Scientist: The target is a DUF2442 domain-containing protein from the PVC group: MDKLHDIEAVSFEGDCMRLVVDGTEHVFALQGISIRLLHASPEQRTNYEVSPSGYGIHWPAIDEDLSIDALLGVHHDLPRRASRATDPAR

The starting nanobody, numbered sequentially, is: EVQLVESGGGLVQAGESLRLSCAASGSTSDMYFVGWYRQPPGKQREGVAAIVNGEKEIYAESVKGRFAISKANAKNTVYLQMNSLRPEDTAVYYCKVYVGIHAYWGQGTQVTVSS

Predicted starting complex, target first:
Amino acid sequence: MDKLHDIEAVSFEGDCMRLVVDGTEHVFALQGISIRLLHASPEQRTNYEVSPSGYGIHWPAIDEDLSIDALLGVHHDLPRRASRATDPAR
Amino acid sequence: EVQLVESGGGLVQAGESLRLSCAASGSTSDMYFVGWYRQPPGKQREGVAAIVNGEKEIYAESVKGRFAISKANAKNTVYLQMNSLRPEDTAVYYCKVYVGIHAYWGQGTQVTVSS
């Protein structure tokens, strides 16, 4: 499967999810992202599958599936991301 | 909410072709990923092909050169052309989309390839 992202780490602390995507760390509050992950047990949270392309992460035990591009606010047709801001740069 | 309806499955002989369709309706803006998955008998669901951002096509190695994914303009319909079918392609085929962060699945369509 052709590669879109390299997912290097997935971890949880409290009500936050930490991802390392393409060498960059991101932290997300679960309340705004996934109620299923927010209420999941530690065992359910660690039972995940990263898609071969890296487009999504699937948690089979809680039937949750999240898009990496949507979490990061990135579109693959964008040539660059020069700086982090409220408005995406193209 | 998005609704997905697959069609085009059936029983065919090895070497034949089928074309699957997936029609999406509802809140279909921001469909950044549209793809096909399959679940062979007694196995886990696996990825087959996808279009990312309406432009980049990705394929599983086992189907490259035999299957082709396409999308009809802004009709919210995605197709999977399956050529040179093999018995190991026998599976329930599912359409999957991401609208924003969340994924939606169709009900599945059965493809059976006899030798």

All structures and binding changes here are computed predictions, not observations.

The first design combines Y32F and F33Y in CDR1 with N53D in CDR2. Tyr32 rests against target His75, Phe33 against target Tyr55, and Asn53 grazes target His76 and Asp77. Is this a gain-of-binding variant?

Colleague: Yes, it is predicted to gain binding and becomes the reference. The pose shifts: Tyr33 keeps the contact with target Tyr55, Phe32 only brushes that ring, and Asp53 sits near the like-charged target Asp69. These contacts don't explain the gain.

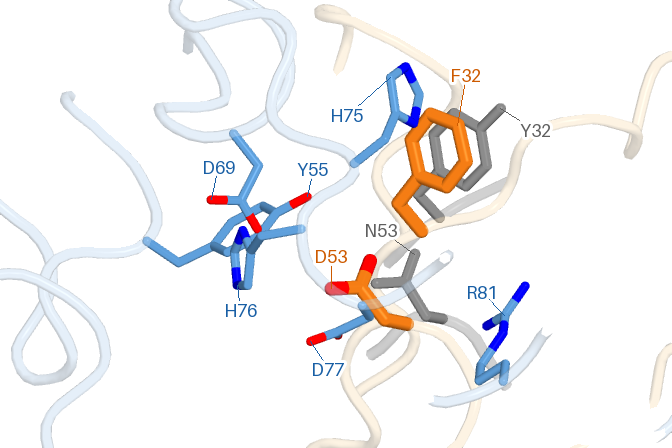
N53D and Y32F near target Tyr55, Asp69 and His75, with old side chains gray, new ones orange and target residues blue. Only one of the repeated predictions is pictured each time, with dashes for its possible hydrogen bonds; some don't hold up in repeat predictions, and the text doesn't count them.

Scientist: Next come F32Y, Y33F and, in CDR3, Y98F. Both CDR1 rings touch target Tyr55, while Tyr98 lies against target Tyr55, Asp65 and Ser67, hydrogen-bonding to Asp65. Does the grip weaken or strengthen?

Colleague: The model says it weakens, and finds no reliable pose. Phe98 lacks the hydroxyl to bond with Asp65, which may matter, but the two reversions could also contribute.

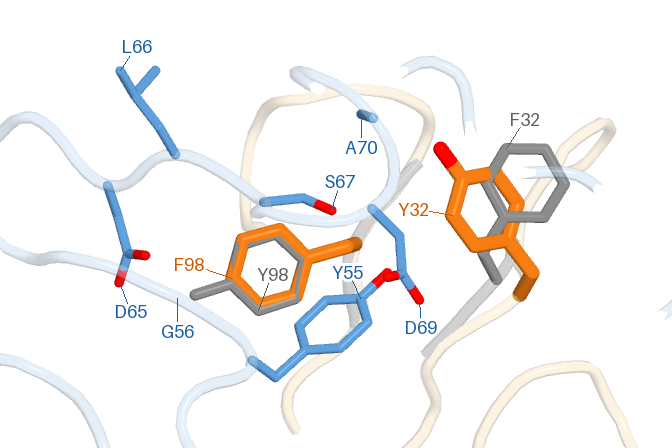
Y98F and F32Y overlaid on the reference pose, near target Tyr55, Asp65 and Ser67.

Scientist: Would Y33F with K56T be a step backward? Tyr33 contacts target Tyr55, and Lys56 in CDR2 leans on target Leu4.

Colleague: Yes, predicted binding worsens. Phe33 still meets Tyr55, but Thr56 loses Leu4 and only skims target His76. Threonine is probably too short, though the missing hydroxyl at 33 may also count.

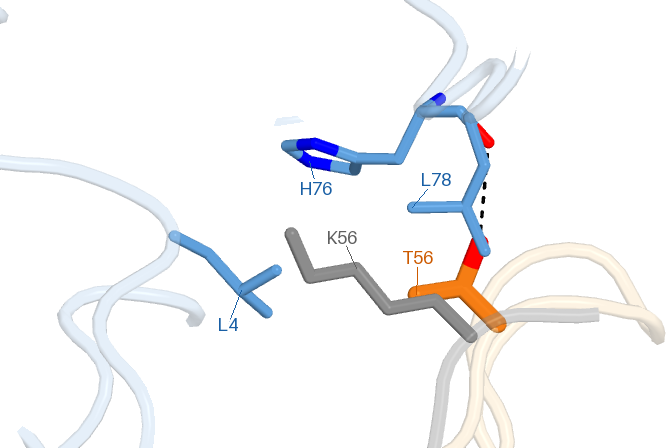
K56T near target Leu4 and His76.

Scientist: What happens with Y33F, D53V and G100A? Tyr33 touches target Tyr55, Asp53 is near target Asp69, and Gly100 in CDR3 grazes target Ser67 and Ala70.

Colleague: Computed binding gets much weaker, with no dependable pose. A branched hydrophobe at 53 or an added methyl at 100 might disturb the loops, but the effects can't be separated.

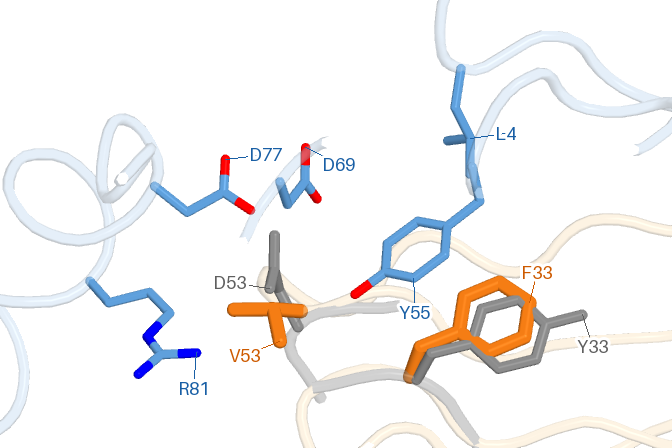
D53V and Y33F overlaid on the reference pose, near target Tyr55 and Asp69.

Scientist: Does D53Y alone, replacing the acid beside target Asp69, gain binding?

Colleague: No, the predicted loss is large and the pose uncertain. Removing the charge repulsion is evidently not enough, perhaps because the ring is too bulky here.

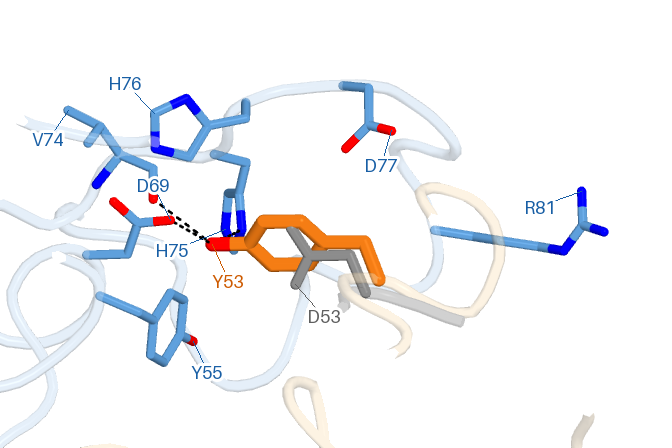
D53Y near target Asp69, His75 and Asp77.

Scientist: Take Y33V with I101T. Tyr33 meets target Tyr55. Ile101 in CDR3 nestles against target Leu66, Ala70 and Leu71, with a backbone hydrogen bond to Ser67. Is the grip weaker or stronger?

Colleague: Far weaker in the model, which settles on no pose. Valine gives up the aromatic ring and threonine brings a hydroxyl to a hydrophobic patch; either could be costly.

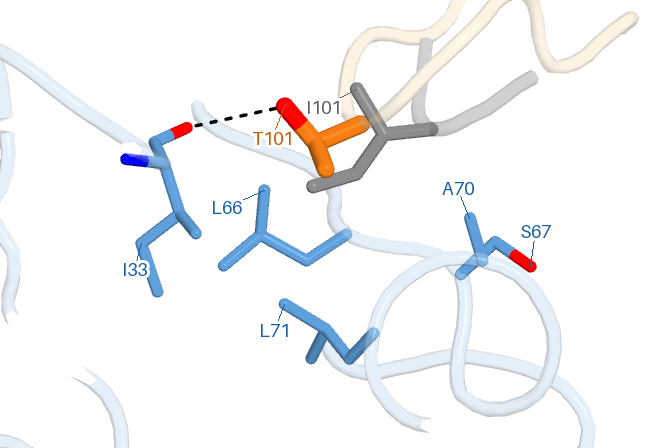
I101T near target Leu66, Ala70 and Leu71.

Scientist: Would D53P, again replacing the acid near target Asp69, be a step backward?

Colleague: Yes, a large predicted one, without a trustworthy pose. Proline restricts the backbone and has no amide hydrogen, which may not suit this loop.

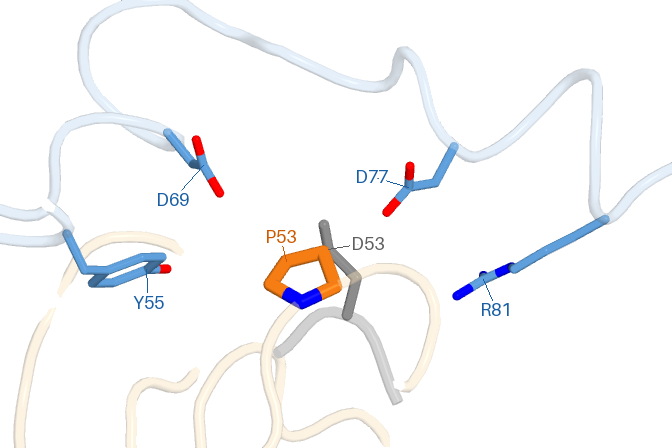
D53P overlaid on the reference pose, near target Asp69 and Asp77.

Scientist: What if we go with D53E, lengthening that same acid?

Colleague: Predicted binding is roughly unchanged, so Asp53 stays. Glu53 touches and hydrogen-bonds to target His75 but remains near Asp69. The new bond may be offset by the cost of ordering a longer side chain.

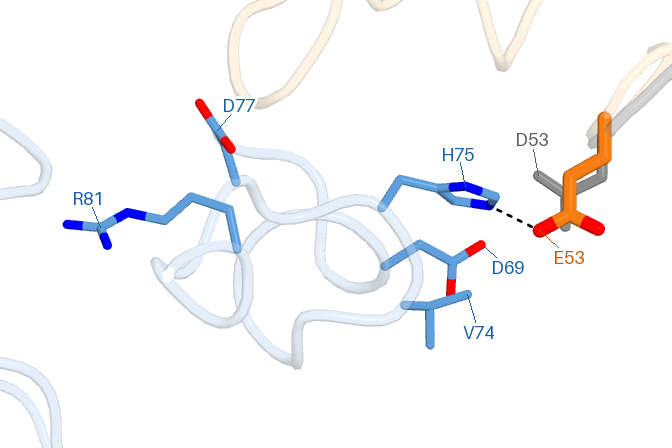
D53E near target Asp69 and His75.

Scientist: Should F32W with I101L count as a gain? Phe32 brushes target Tyr55, and Ile101 covers target Leu66, Ala70 and Leu71.

Colleague: Yes, the pair is predicted to gain binding and becomes the reference. Trp32 lies against target His75, while Leu101 keeps the old contacts, including the backbone bond to target Ser67, and adds target Ile33. Binder Val52 now touches target His76, and Asp53 bonds to that histidine's backbone. Fuller packing is the likely reason, though neither substitution is isolated.

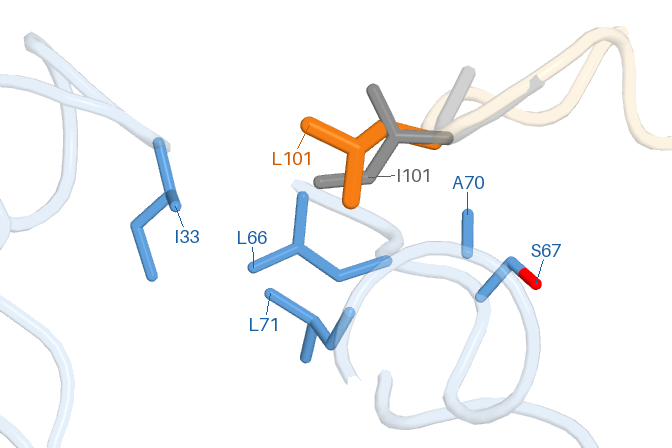
I101L near target Ile33, Leu66, Ala70 and Leu71.

Scientist: Now G54Y, Y98H and A103S. Gly54 in CDR2 has no lasting contact, Tyr98 spans target Tyr55 and Asp65 through Ser67, and Ala103 in CDR3 touches Asp65. How does the grip respond?

Colleague: It is expected to weaken greatly, and no clear pose emerges. Histidine may not reproduce the reach of Tyr98, or CDR2 may need glycine's flexibility; the serine's part is unknown.

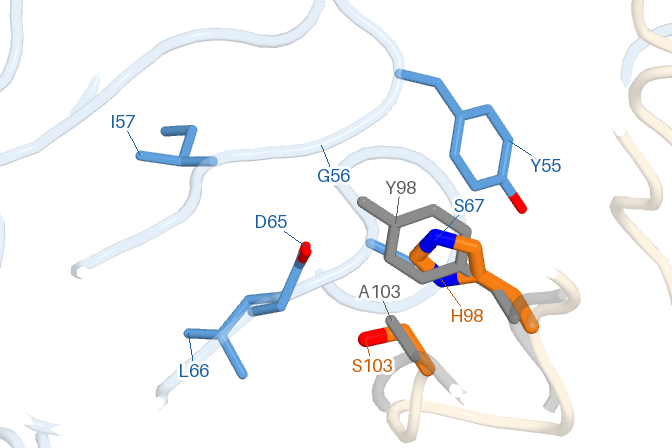
Y98H and A103S overlaid on the reference pose, near target Tyr55 and Asp65.

Scientist: Are I58S and A103I a step backward? Ile58 in CDR2 sits against target Met1, Asp2 and Leu4, and Ala103 against target Asp65.

Colleague: Yes, modelled binding worsens sharply, leaving the pose unresolved. Serine probably sacrifices packing at the target's N-terminus, and isoleucine may crowd Asp65.

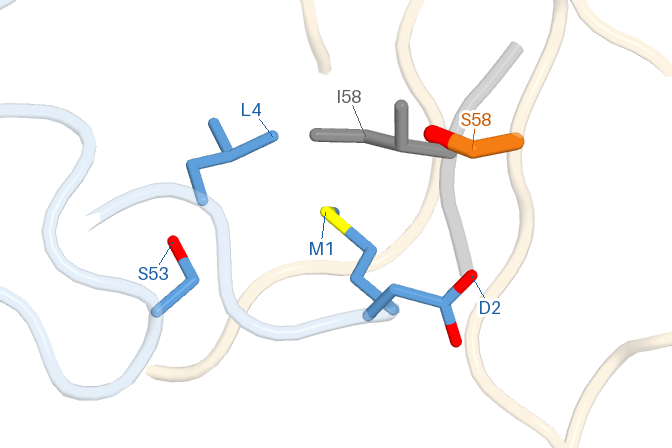
I58S near target Met1, Asp2 and Leu4.

Scientist: What happens with E55G, K56R and I58L, all in CDR2? Glu55 grazes target Asp77, Lys56 touches target Leu4, and Ile58 meets target Met1, Asp2 and Leu4.

Colleague: Predicted binding improves, making this the reference. Arg56 hydrogen-bonds to the backbone of target Lys3 and lies against target Leu4 and His76. Leu58 keeps Asp2 and Leu4, and Gly55 skims target His76 and Leu78. Trp32 gains target Asp69, Gly73 and a backbone bond with Tyr55. Asp53 loses its earlier bond to His76 but escapes Asp69. Arginine's reach and less acid-to-acid repulsion plausibly both help.

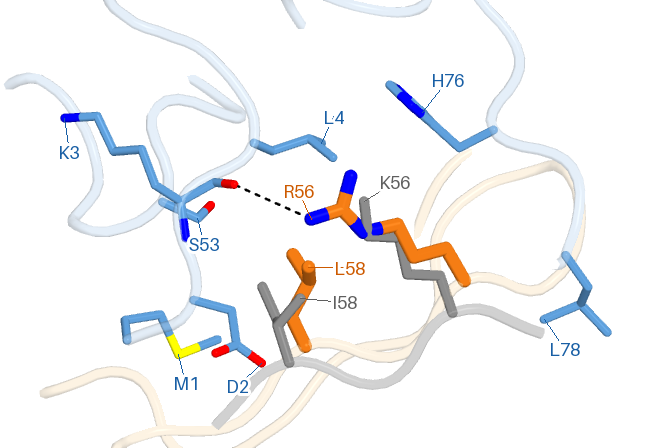
I58L and K56R near target Asp2, Lys3, Leu4 and His76.

Scientist: Do G55M, L58F and K96Y together gain binding? Gly55 skims target His76 and Leu78, Leu58 touches target Asp2 and Leu4, and Lys96 in CDR3 forms a salt bridge with target Asp65.

Colleague: No, they lose a great deal in the prediction, and no convincing pose remains. Tyrosine cannot make that salt bridge, and the added bulk in CDR2 may compound the loss.

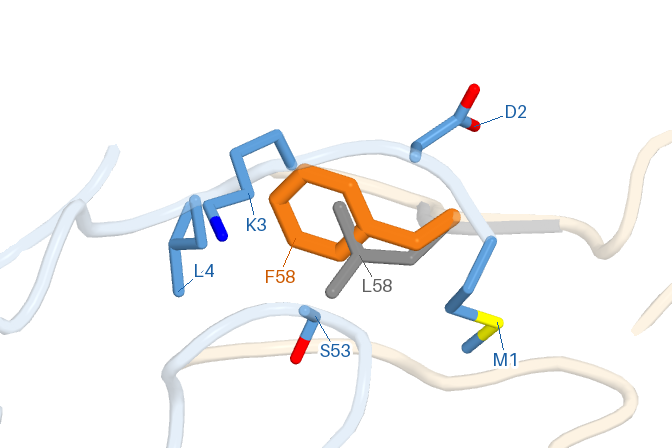
L58F overlaid on the reference pose, near target Asp2 and Leu4.

Scientist: Consider D53E on this reference, where Asp53 touches and hydrogen-bonds to target His75 and pairs backbone to backbone with target His76. Does the grip weaken or strengthen?

Colleague: It is predicted to weaken. The pose shifts, Glu53 touches His75 without either bond, and Arg56 loses His76. The extra methylene, tolerated earlier, seems too long for this arrangement.

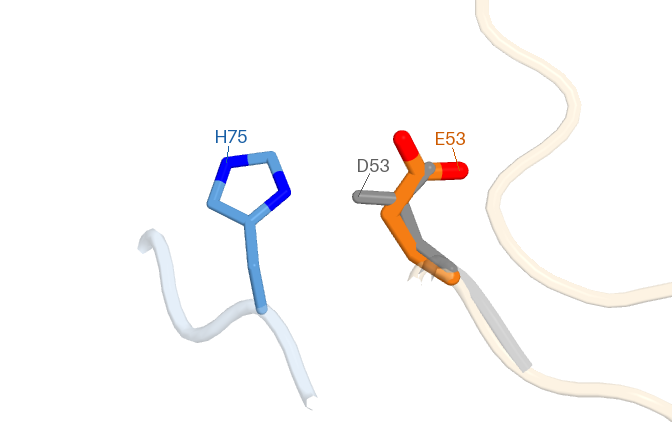
D53E beside target His75.

Scientist: Would Y98K be a step backward? Tyr98 covers target Tyr55, Asp65, Leu66 and Ser67, hydrogen-bonding to Asp65.

Colleague: Yes, computed binding falls steeply, with no reliable pose. Lysine could complement the acid, but probably cannot replace the ring's broad packing.

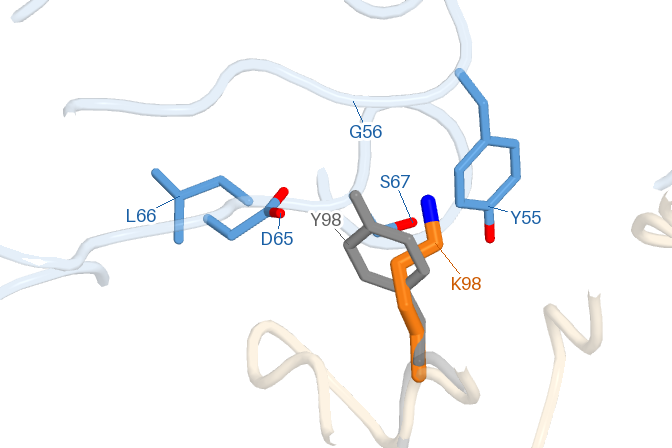
Y98K overlaid on the reference pose, near target Tyr55, Asp65 and Ser67.

Scientist: What happens with D53S, given that Asp53 bonds to target His75 and the His76 backbone?

Colleague: Predicted binding improves, and this becomes the reference. Ser53 keeps the same contacts, so they don't explain the gain. A small neutral side chain may be cheaper to bury than an acid.

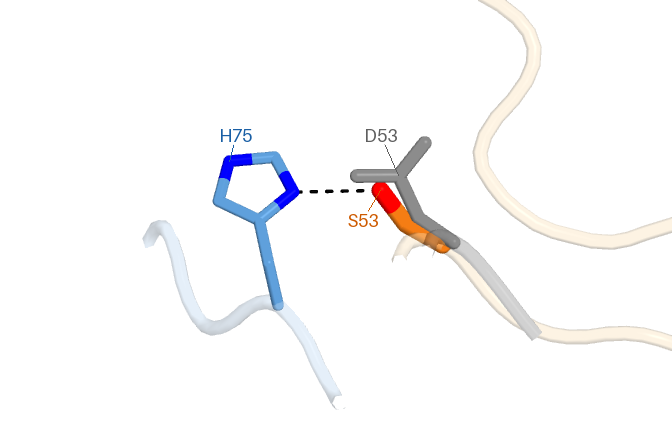
D53S beside target His75.

Scientist: Which design is best overall?

Colleague: That one, with a confidently modelled interface and far better predicted binding than the start. It carries Y32W, F33Y, N53S, E55G, K56R, I58L and I101L: EVQLVESGGGLVQAGESLRLSCAASGSTSDMWYVGWYRQPPGKQREGVAAIVSGGRELYAESVKGRFAISKANAKNTVYLQMNSLRPEDTAVYYCKVYVGLHAYWGQGTQVTVSS

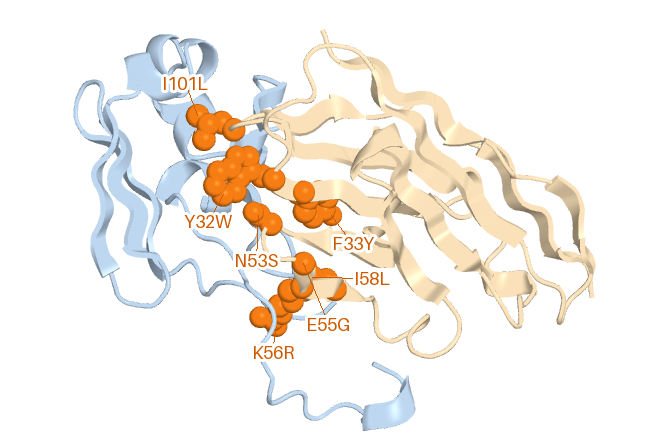
The final complex, with the target pale blue, the binder pale orange and side chains that differ from the start as orange spheres.

Scientist: What does this target want from a binder?

Colleague: In CDR3, the predictions favor Tyr98 and Lys96 engaging target Asp65, a small Ala103 beside them, and aliphatic Leu101 on the patch of target Ile33, Ala70 and Leu71. In CDR1, they favor aromatics: Trp32 against target His75 and Tyr33 against target Tyr55. In CDR2, they favor small, polar Ser53 at target His75 and His76, glycines at 54 and 55, and long, basic Arg56 with aliphatic Leu58 at target Leu4. Framework Lys64 pairs with target Asp2.

The clearest things to avoid are tyrosine, proline or glutamate at binder position 53, and lysine at 98. Polar residues at 58 or 101, bulk at 103 and losing Lys96 also look unfavorable, though that evidence comes only from combined substitutions.